# Antibody Fv variants against a helix-turn-helix type 11 domain-containing protein

The target is a helix-turn-helix type 11 domain-containing protein, or possibly one domain of it. The site spans helices rich in acidic residues and neighbouring loops that mix charged and hydrophobic side chains.

Target sequence: MVDPGRETQYTESDVIEVFRDRTDYAEPLTASEVAEQLGCSRRTALNRLHDLQDETDVTSKKVGGRSRVWWIPVRMDG

Starting Fv: VH: QVQLVQSGAEVKKPGASVKVSCKAFGYTFTKNYIHWVRQAPGQGLEWVGWIRPGKGETNYAQKFQGRVTMTRDTSISTAYMELSRLRSDDTAVYYCARSTVVIQIFMIWGQGTMVTVSS VL: DIQMTQSPSSVSASVGDRVTIACRASESIRHYLNWYQQRPGKAPQLLIYAISNLQSGVPSRFSGSGSGTDFTLTINSLQPEDFATYYCQQGDRSPYTFGGGTKLEIK

A model of the two together, with the target as the first chain:
Amino acid sequence: MVDPGRETQYTESDVIEVFRDRTDYAEPLTASEVAEQLGCSRRTALNRLHDLQDETDVTSKKVGGRSRVWWIPVRMDG
Amino acid sequence: QVQLVQSGAEVKKPGASVKVSCKAFGYTFTKNYIHWVRQAPGQGLEWVGWIRPGKGETNYAQKFQGRVTMTRDTSISTAYMELSRLRSDDTAVYYCARSTVVIQIFMIWGQGTMVTVSS
Amino acid sequence: DIQMTQSPSSVSASVGDRVTIACRASESIRHYLNWYQQRPGKAPQLLIYAISNLQSGVPSRFSGSGSGTDFTLTINSLQPEDFATYYCQQGDRSPYTFGGGTKLEIK
């Protein structure tokens, strides 16, 4: 049984796979692009992206207006 | 400087347990996976499992399921691997290694911990 | 489990030679193929990730290629420091398996 208040249908691992399916893992994506790939709401994708940023090397940057892009760095040390 | 520093060599008898530590320096410990990989003398590399230090989530190779436990103490940026019911074919150098969550690249390795299991 | 088969298991070569090492996966691993160098008595070090991307600080004489199940590491103009053991590794899915290694020895 899915917990509607926690949106457990779409896991952190599902979000990670959105990036893993790309040939350039560091290519930035918006929460809307992640949501489109997963077939979920933007809010759900954004919640998972914030959780991942807190717990993993997923990174984000504010760009243009109120947009935010997300990526997973492949270079961890200079 | 980013590095992983492991505990010293261990000599154990069959049936005992060993706990190897891996202390992280120079990066945010909770944001990457820590993998454990072993190498028996003169042999290749064998993946044992990983831990996500943030949540403490683990994933073990089936071969080690039931004998390996991976833990961490985030307050001292240290990961641990404990292997129980040791036998002679567990003799190996045990490495910890740091990876990203996207591709399992072992970018930074600890220096290795020799574990010798002998009667 | 995905088995990774490396060939040759050892190769003897001279400084200045070109060496090619093959790695084959038992199933497609997409682009999750990495290469490591291990010098005697030392931990492995990452050389190449995701088939063809050189890790920072790795000399350009190293290159990687391949797709899906068949991959190649090439070392052009061997240097004395290149005599080591080389491992391929798949990062596609658990367990993250390694090839058997290729020992590169001085002739």

Residues are numbered sequentially along each chain, not by an antibody scheme. All structures and binding changes here are computed, not measured in the lab.

In the starting model, heavy Val101, Val102 and Ile103 of CDR-H3 cover a patch formed by target Ile16, Tyr25, Thr56 and Ile72. The light chain gathers around target Arg20 and Tyr25, and basic residues on both chains pair with target acids. Each round mutates the incumbent, the best design so far, and is compared with it.

## Round 1: heavy Lys31→Ser and light Ala50→Ile

Here is the call for heavy Lys31→Ser with light Ala50→Ile: predicted binding is flat. In CDR-H1, serine loses lysine's hydrogen bond to the target Gln53 backbone but keeps the contact with target Thr56 and the backbone pairing with Asp57. In CDR-L2, isoleucine reaches target Tyr25 as light Tyr32 loses it, so gains and losses may cancel. The starting design stays.

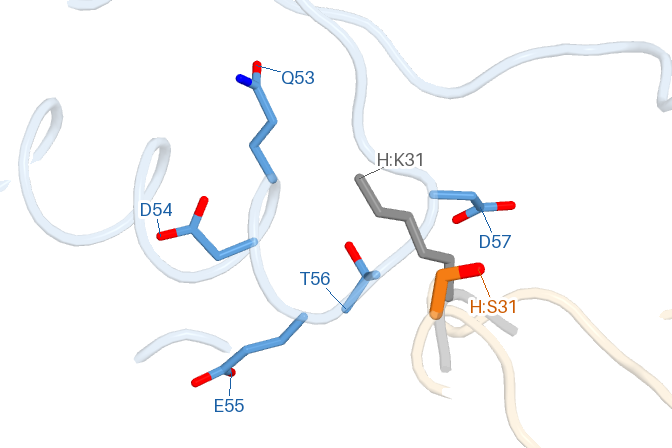
Heavy Lys31→Ser beside target Gln53, Thr56 and Asp57, with the old side chain gray, the new one orange and target residues blue. The close-ups each come from a single predicted structure, whose polar contacts are dashed; the text follows the consensus of the predictions, so the two can differ.

## Round 2: heavy Arg98→Met

In the heavy Arg98→Met variant, the modelled interaction with the target is preserved. This CDR-H3 arginine forms a salt bridge with target Asp77 and rests against Met76, while neutral methionine makes no lasting contact. The bridge may be dispensable, or offset by new packing such as heavy Met107 against target Val74. The mutation is not kept.

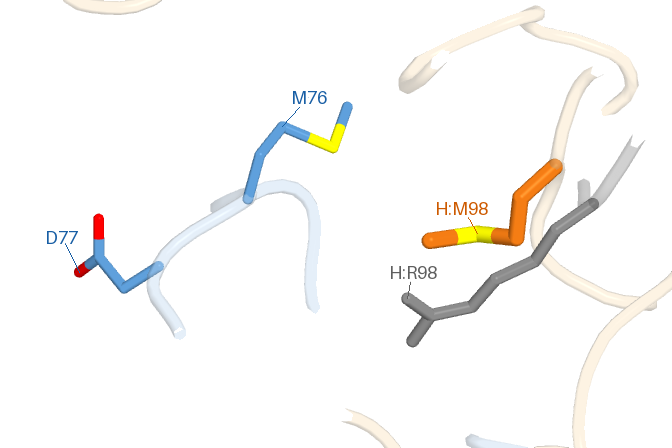
Heavy Arg98→Met with target Met76 and Asp77.

## Round 3: heavy Ile103→Val

With heavy Ile103→Val, the predicted association with the target seems to improve. Valine, one carbon smaller, still lies against target Tyr25. Heavy Asn32, Thr100 and Val102 gain packing against target Asp57, Ile72 and Ile16 respectively, although heavy Arg52 and Lys55 lose salt bridges. The smaller side chain may let CDR-H3 settle more closely. This variant becomes the incumbent.

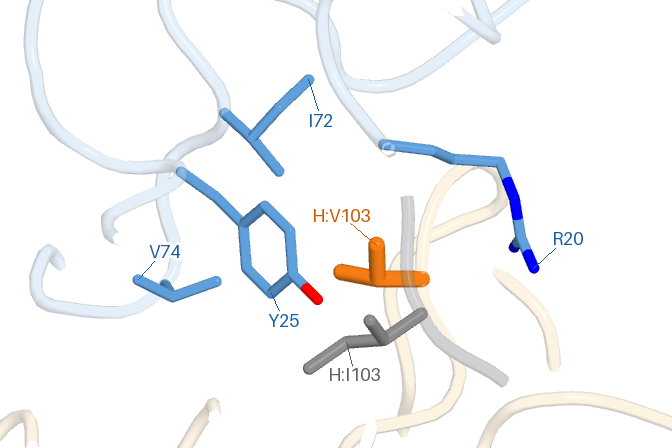
Heavy Ile103→Val among target Arg20, Tyr25, Ile72 and Val74.

## Round 4: heavy Val102→Leu

For heavy Val102→Leu, the call is that predicted binding is down. Valine touches target Ile16, Arg20 and Ile72. Leucine retains Ile72 and the backbone hydrogen bond to Arg20, but otherwise packs against target Tyr25 and Val74, while heavy Ile105 and Met107 lose those partners. It may be leaving Ile16 uncovered and crowding its CDR-H3 neighbours. Valine stays.

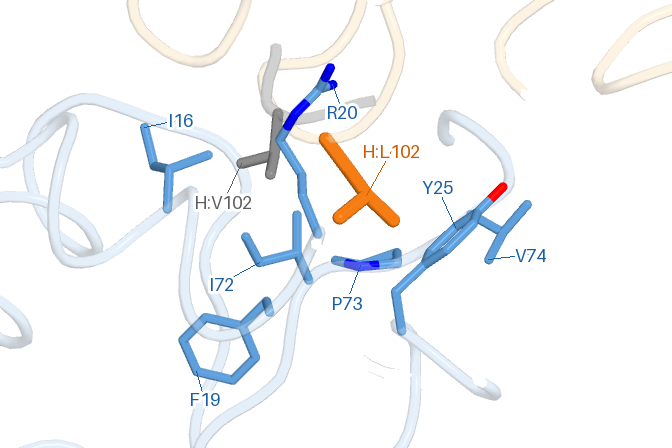
Heavy Val102→Leu with target Ile16, Arg20, Tyr25, Ile72 and Val74.

## Round 5: heavy Asn32→His and light Tyr49→Asn

In the variant with heavy Asn32→His and light Tyr49→Asn, the computed interaction is preserved. The CDR-H1 histidine touches target Asp57 without asparagine's hydrogen bond. Shortening the framework tyrosine removes hydrogen bonds to target Asp24 and Arg75 and most of its packing. A new bond from the heavy Val101 backbone to target Asp57 hardly explains such tolerance. Neither mutation is kept.

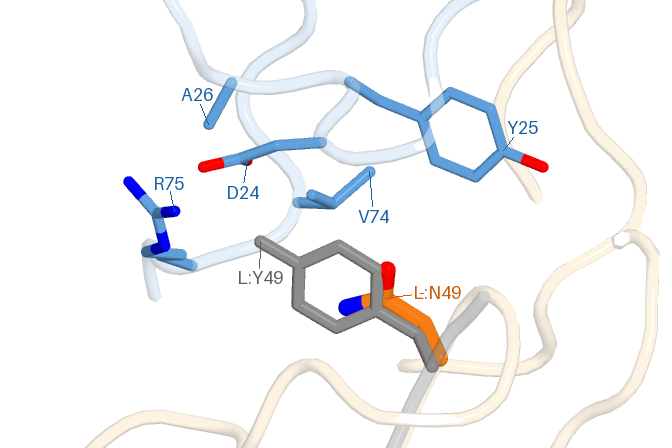
Light Tyr49→Asn near target Asp24, Tyr25, Val74 and Arg75.

## Round 6: heavy Thr100→Asp and light Asp92→Ala

With heavy Thr100→Asp and light Asp92→Ala, the modelled association seems to deteriorate. The new CDR-H3 aspartate loses threonine's contacts with target Asp57 and Ile72, and the Fv shifts. The CDR-L3 alanine still bonds to target Arg20 through its backbone but offers no complementary charge. Repulsion from Asp57 or weaker attraction to Arg20 could be responsible. The incumbent stands.

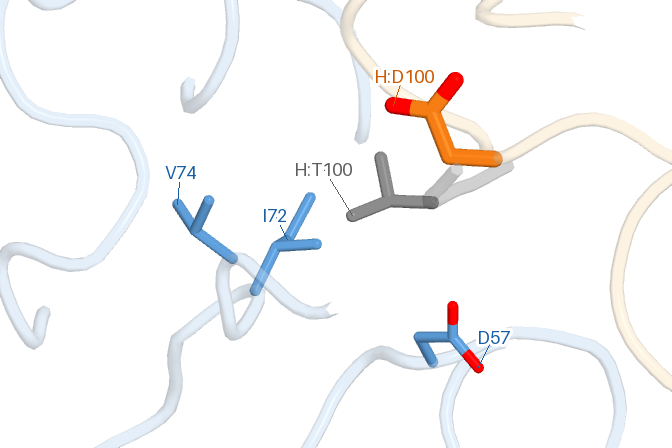
Heavy Thr100→Asp with target Asp57, Ile72 and Val74.

## Round 7: heavy Thr100→Glu and light Asn53→Arg

The call for heavy Thr100→Glu with light Asn53→Arg is that predicted binding is sharply down. Glutamate still touches target Asp57 and Ile72, but puts negative charge beside that aspartate. The CDR-L2 arginine trades a hydrogen bond to the target Thr23 backbone for a salt bridge with Asp24, while light Tyr49 and Gln55 lose hydrogen bonds. Both repulsion and a disturbed light-chain network may contribute. Neither mutation is kept.

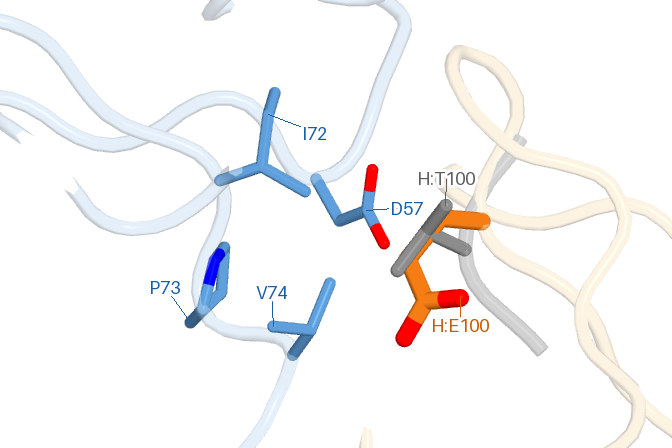
Heavy Thr100→Glu beside target Asp57, Ile72, Pro73 and Val74.

## Round 8: light Leu54→Val

In the light Leu54→Val variant, the predicted interaction is preserved. This CDR-L2 leucine only grazes target Arg75. Valine hydrogen-bonds to it, but through the backbone, which suggests that the side chain matters little here. The incumbent is unchanged.

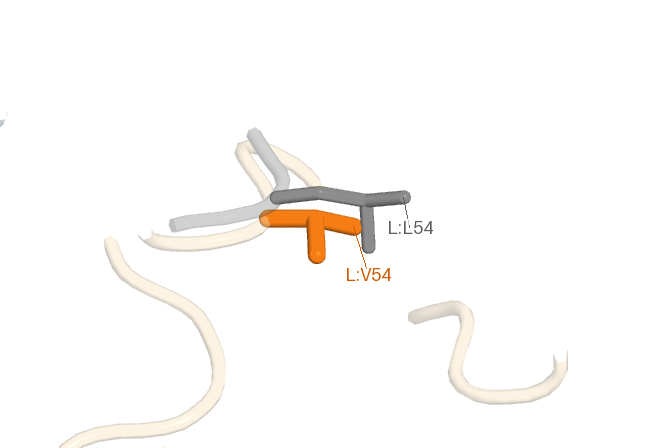
Light Leu54→Val, with no target residue near enough to draw.

## Round 9: heavy Val102→Asp and light Asn53→Arg

With heavy Val102→Asp and light Asn53→Arg, the computed association seems to deteriorate. Aspartate keeps the backbone bond to target Arg20 but none of valine's packing, plausibly because a carboxylate suits target Ile16 and Ile72 poorly. The Fv moves, and the arginine finds nothing to replace asparagine's contacts with target Thr23 and Asp24. The two effects cannot be separated, and both mutations are dropped.

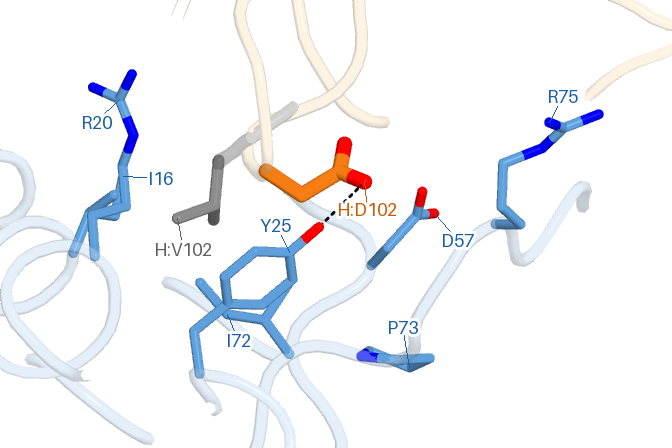
Heavy Val102→Asp among target Ile16, Arg20, Tyr25 and Ile72.

## Round 10: light Leu54→Gln and light Gln55→Met

Here is the call for light Leu54→Gln with Gln55→Met: predicted binding is flat. The new glutamine bonds to target Arg75 through its backbone, as valine did. Methionine lies against target Val74, replacing a hydrogen bond to that residue's backbone and packing against Arg75. This looks like an even exchange for CDR-L2, and the incumbent stays.

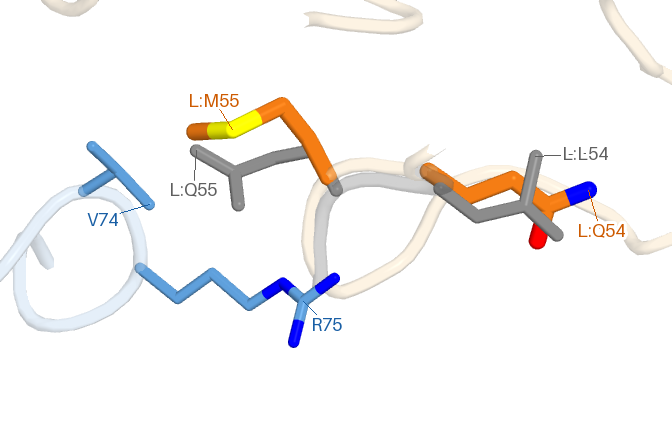
Light Leu54→Gln and Gln55→Met with target Val74 and Arg75.

## Round 11: heavy Thr100→Lys and light Ala50→Trp

In the variant with heavy Thr100→Lys and light Ala50→Trp, the modelled interaction is greatly weakened. Lysine touches target Asp57 without forming a salt bridge, and leaves Ile72 for Met76 and the Arg75 backbone. Tryptophan meets target Tyr25, as alanine already does. The Fv is displaced, and heavy Lys31 and Asn32 lose their hydrogen bonds to target Asp57. Bulk at either position could be the cause, and neither mutation is kept.

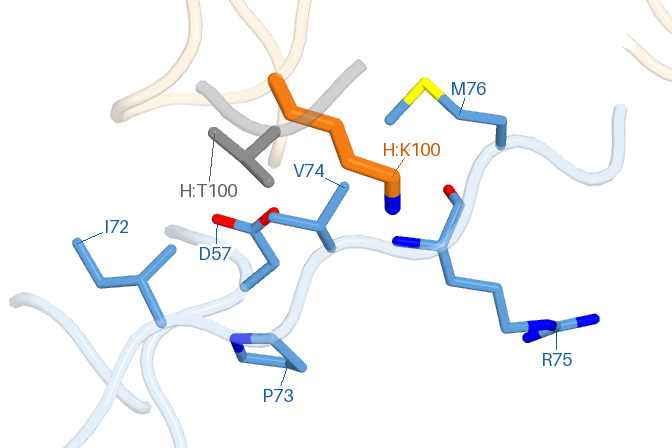
Heavy Thr100→Lys with target Asp57, Ile72, Arg75 and Met76.

## Round 12: light Gly91→Trp

With light Gly91→Trp, the predicted association seems to deteriorate. The CDR-L3 glycine only brushes target Arg20, whereas tryptophan makes a backbone bond to it and rests against Tyr25. However, heavy Ile105 loses target Tyr25, and heavy Thr100 loses target Ile72. The large ring may unseat CDR-H3 at a cost that new CDR-H2 salt bridges do not repay. Glycine stays.

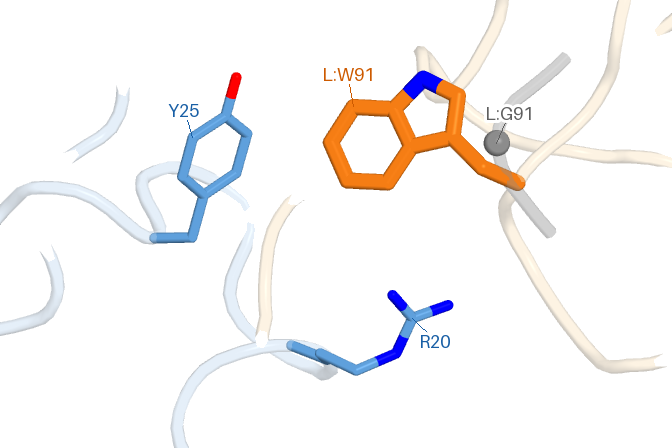
Light Gly91→Trp beside target Arg20 and Tyr25.

## Round 13: heavy Lys31→Tyr

For heavy Lys31→Tyr, the call is that computed binding is down. Tyrosine merely skims target Glu55, Thr56 and Asp57, losing the hydrogen bonds to the Gln53 and Asp57 backbones. Serine in round 1 also loses Gln53 but holds Thr56 and Asp57, so close approach to those two target residues is probably what matters. Lysine is retained.

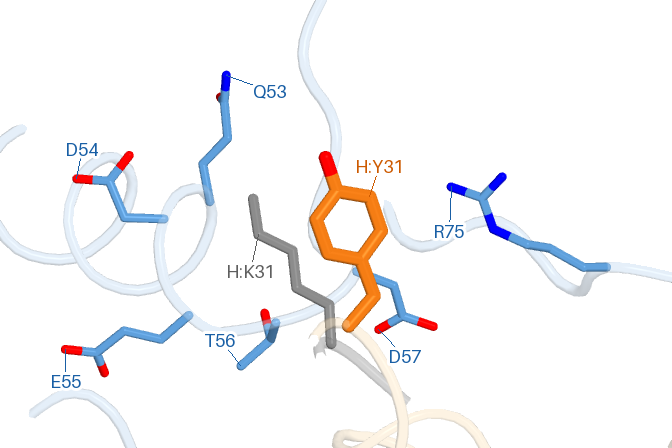
Heavy Lys31→Tyr along the target stretch from Gln53 to Asp57.

## Round 14: heavy Ser99→Asn and heavy Val101→Asn

In the variant with heavy Ser99→Asn and Val101→Asn, the predicted interaction is severely weakened. In the incumbent, the serine has no stable target contact and the valine sits against target Thr56. The variant cannot be placed reliably, so its contacts offer no explanation. Lost hydrophobic packing or an altered CDR-H3 shape are both possible. The incumbent stands.

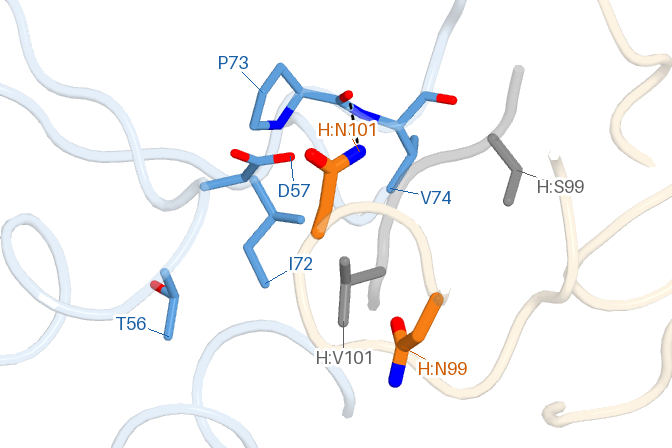
Heavy Ser99→Asn and Val101→Asn with target Thr56, Asp57 and Ile72.

## Round 15: heavy Val102→Trp

With heavy Val102→Trp, the modelled association seems to hold. Tryptophan keeps target Ile16 and the backbone bond to Arg20. It gives up Ile72 but extends to target Leu52 and Thr56, hydrogen-bonding to the latter. Size alone therefore seems not to be the limit: the leucine and aspartate variants both lose Ile16, which may be the important difference. Valine stays.

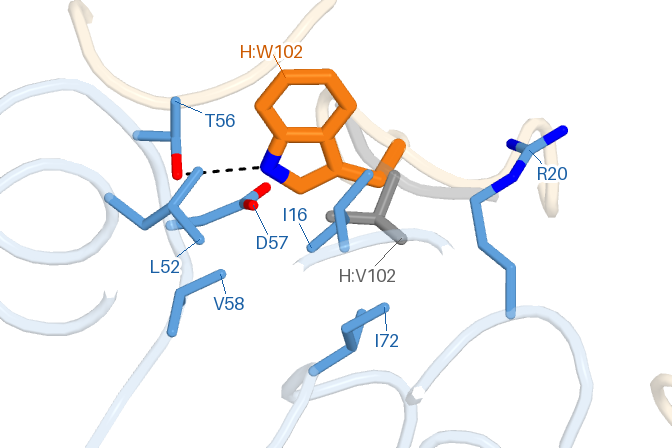
Heavy Val102→Trp among target Ile16, Arg20, Leu52 and Thr56.

## Round 16: heavy Thr30→Arg and heavy Thr100→Ser

Here is the call for heavy Thr30→Arg with Thr100→Ser: predicted binding is up. In CDR-H1, a threonine that scarcely reaches target Glu55 becomes a longer arginine bonded to the Asp54 backbone. Serine replaces packing against target Asp57 and Ile72 with a hydrogen bond to Asp57, a natural role for a small hydroxyl. Heavy Gln104 also gains a bond to target Arg20. Either mutation could supply the benefit, and both enter the incumbent.

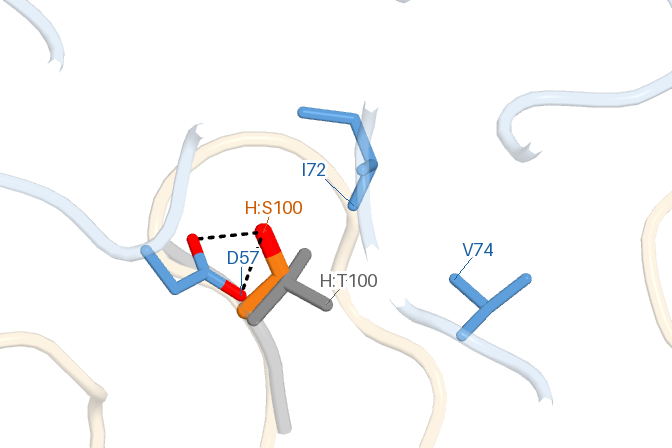
Heavy Thr100→Ser with target Asp57, Ile72 and Val74.

## Round 17: light Tyr32→His

In the light Tyr32→His variant, the computed interaction is strengthened. The smaller CDR-L1 ring still lies against target Arg20 and Tyr25, but its hydrogen bond moves from the Arg20 backbone to Tyr25, which light His31 stops bonding to. Light Arg30 gains a salt bridge with target Glu17, and heavy Val103 reaches target Ile72, suggesting a closer overall fit. This variant becomes the incumbent.

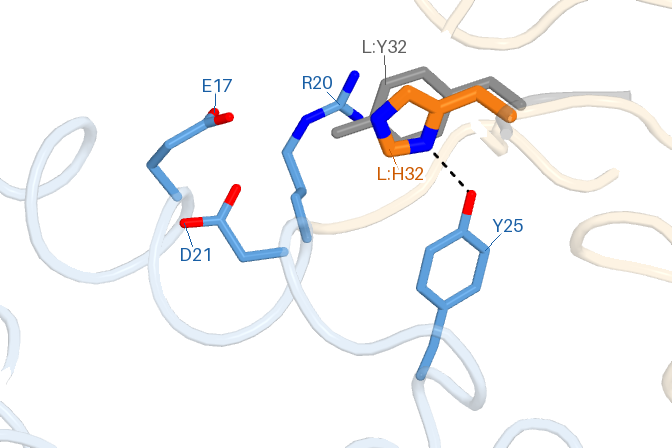
Light Tyr32→His near target Glu17, Arg20, Asp21 and Tyr25.

## Round 18: light Arg30→Gly and light His31→Val

With light Arg30→Gly and His31→Val, the predicted association seems to deteriorate. Glycine removes a like charge near target Arg20, but also the salt bridges with Glu17 and Asp21. Valine retains target Tyr25, yet its side chain cannot make histidine's hydrogen bonds to the Arg20 and Arg22 backbones. These polar losses in CDR-L1 probably explain the result, though each mutation's share is unknown. Neither is kept.

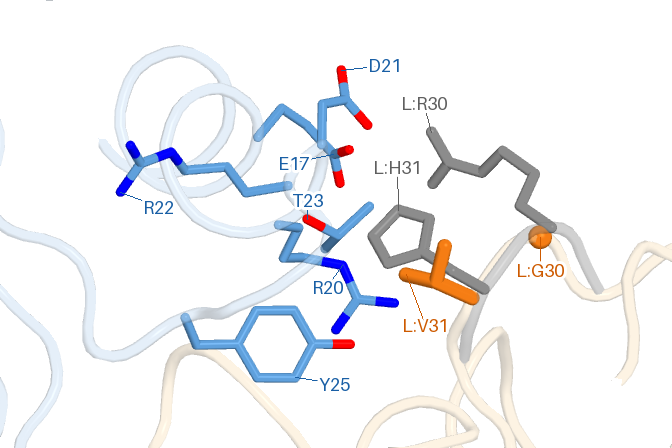
Light Arg30→Gly and His31→Val with target Glu17, Arg20, Asp21, Arg22 and Tyr25.

## The resulting design

The best design overall is the round 17 variant, which carries heavy Thr30→Arg, Thr100→Ser and Ile103→Val, plus light Tyr32→His. Its predicted binding is far better than that of the starting Fv, and its interface is modelled with confidence.

Final Fv: VH: QVQLVQSGAEVKKPGASVKVSCKAFGYTFRKNYIHWVRQAPGQGLEWVGWIRPGKGETNYAQKFQGRVTMTRDTSISTAYMELSRLRSDDTAVYYCARSSVVVQIFMIWGQGTMVTVSS VL: DIQMTQSPSSVSASVGDRVTIACRASESIRHHLNWYQQRPGKAPQLLIYAISNLQSGVPSRFSGSGSGTDFTLTINSLQPEDFATYYCQQGDRSPYTFGGGTKLEIK

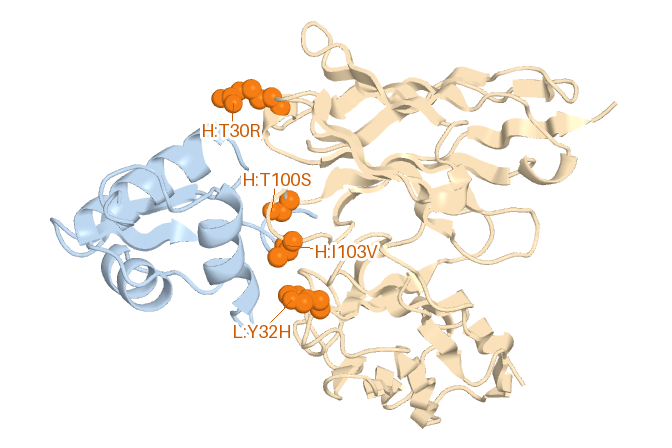
The whole final complex, with the target pale blue, the Fv pale orange and side chains that differ from the start as orange spheres.

## What this target wants from a binder

The predictions favor a compact hydrophobic centre in CDR-H3, with valines at heavy 101 to 103 covering target Thr56, Ile16, Ile72 and Tyr25. Valine is preferred to isoleucine at heavy 103. Heavy 102 appears to need a side chain that reaches target Ile16, as valine and tryptophan do.

Around that centre, they favor hydrogen-bonding partners. Heavy Arg30 and Lys31 follow the target backbone from Gln53 to Asp57, and a small, neutral hydroxyl at heavy 100 meets Asp57. Light Arg30 pairs with target Glu17 and Asp21, while histidines at light 31 and 32 engage target Arg20 and Tyr25. Heavy 32 and 98 and light 49, 54 and 55 tolerate the replacements tried.

The predictions argue against leucine at heavy 102, tyrosine at heavy 31 and tryptophan at light 91. On the less direct evidence of paired mutations, they also disfavor either charge at heavy 100, aspartate at heavy 102, asparagines at heavy 99 and 101, and removing the polar side chains at light 30 and 31. A new contact seems worth little when it costs neighbouring residues their own hold on the target.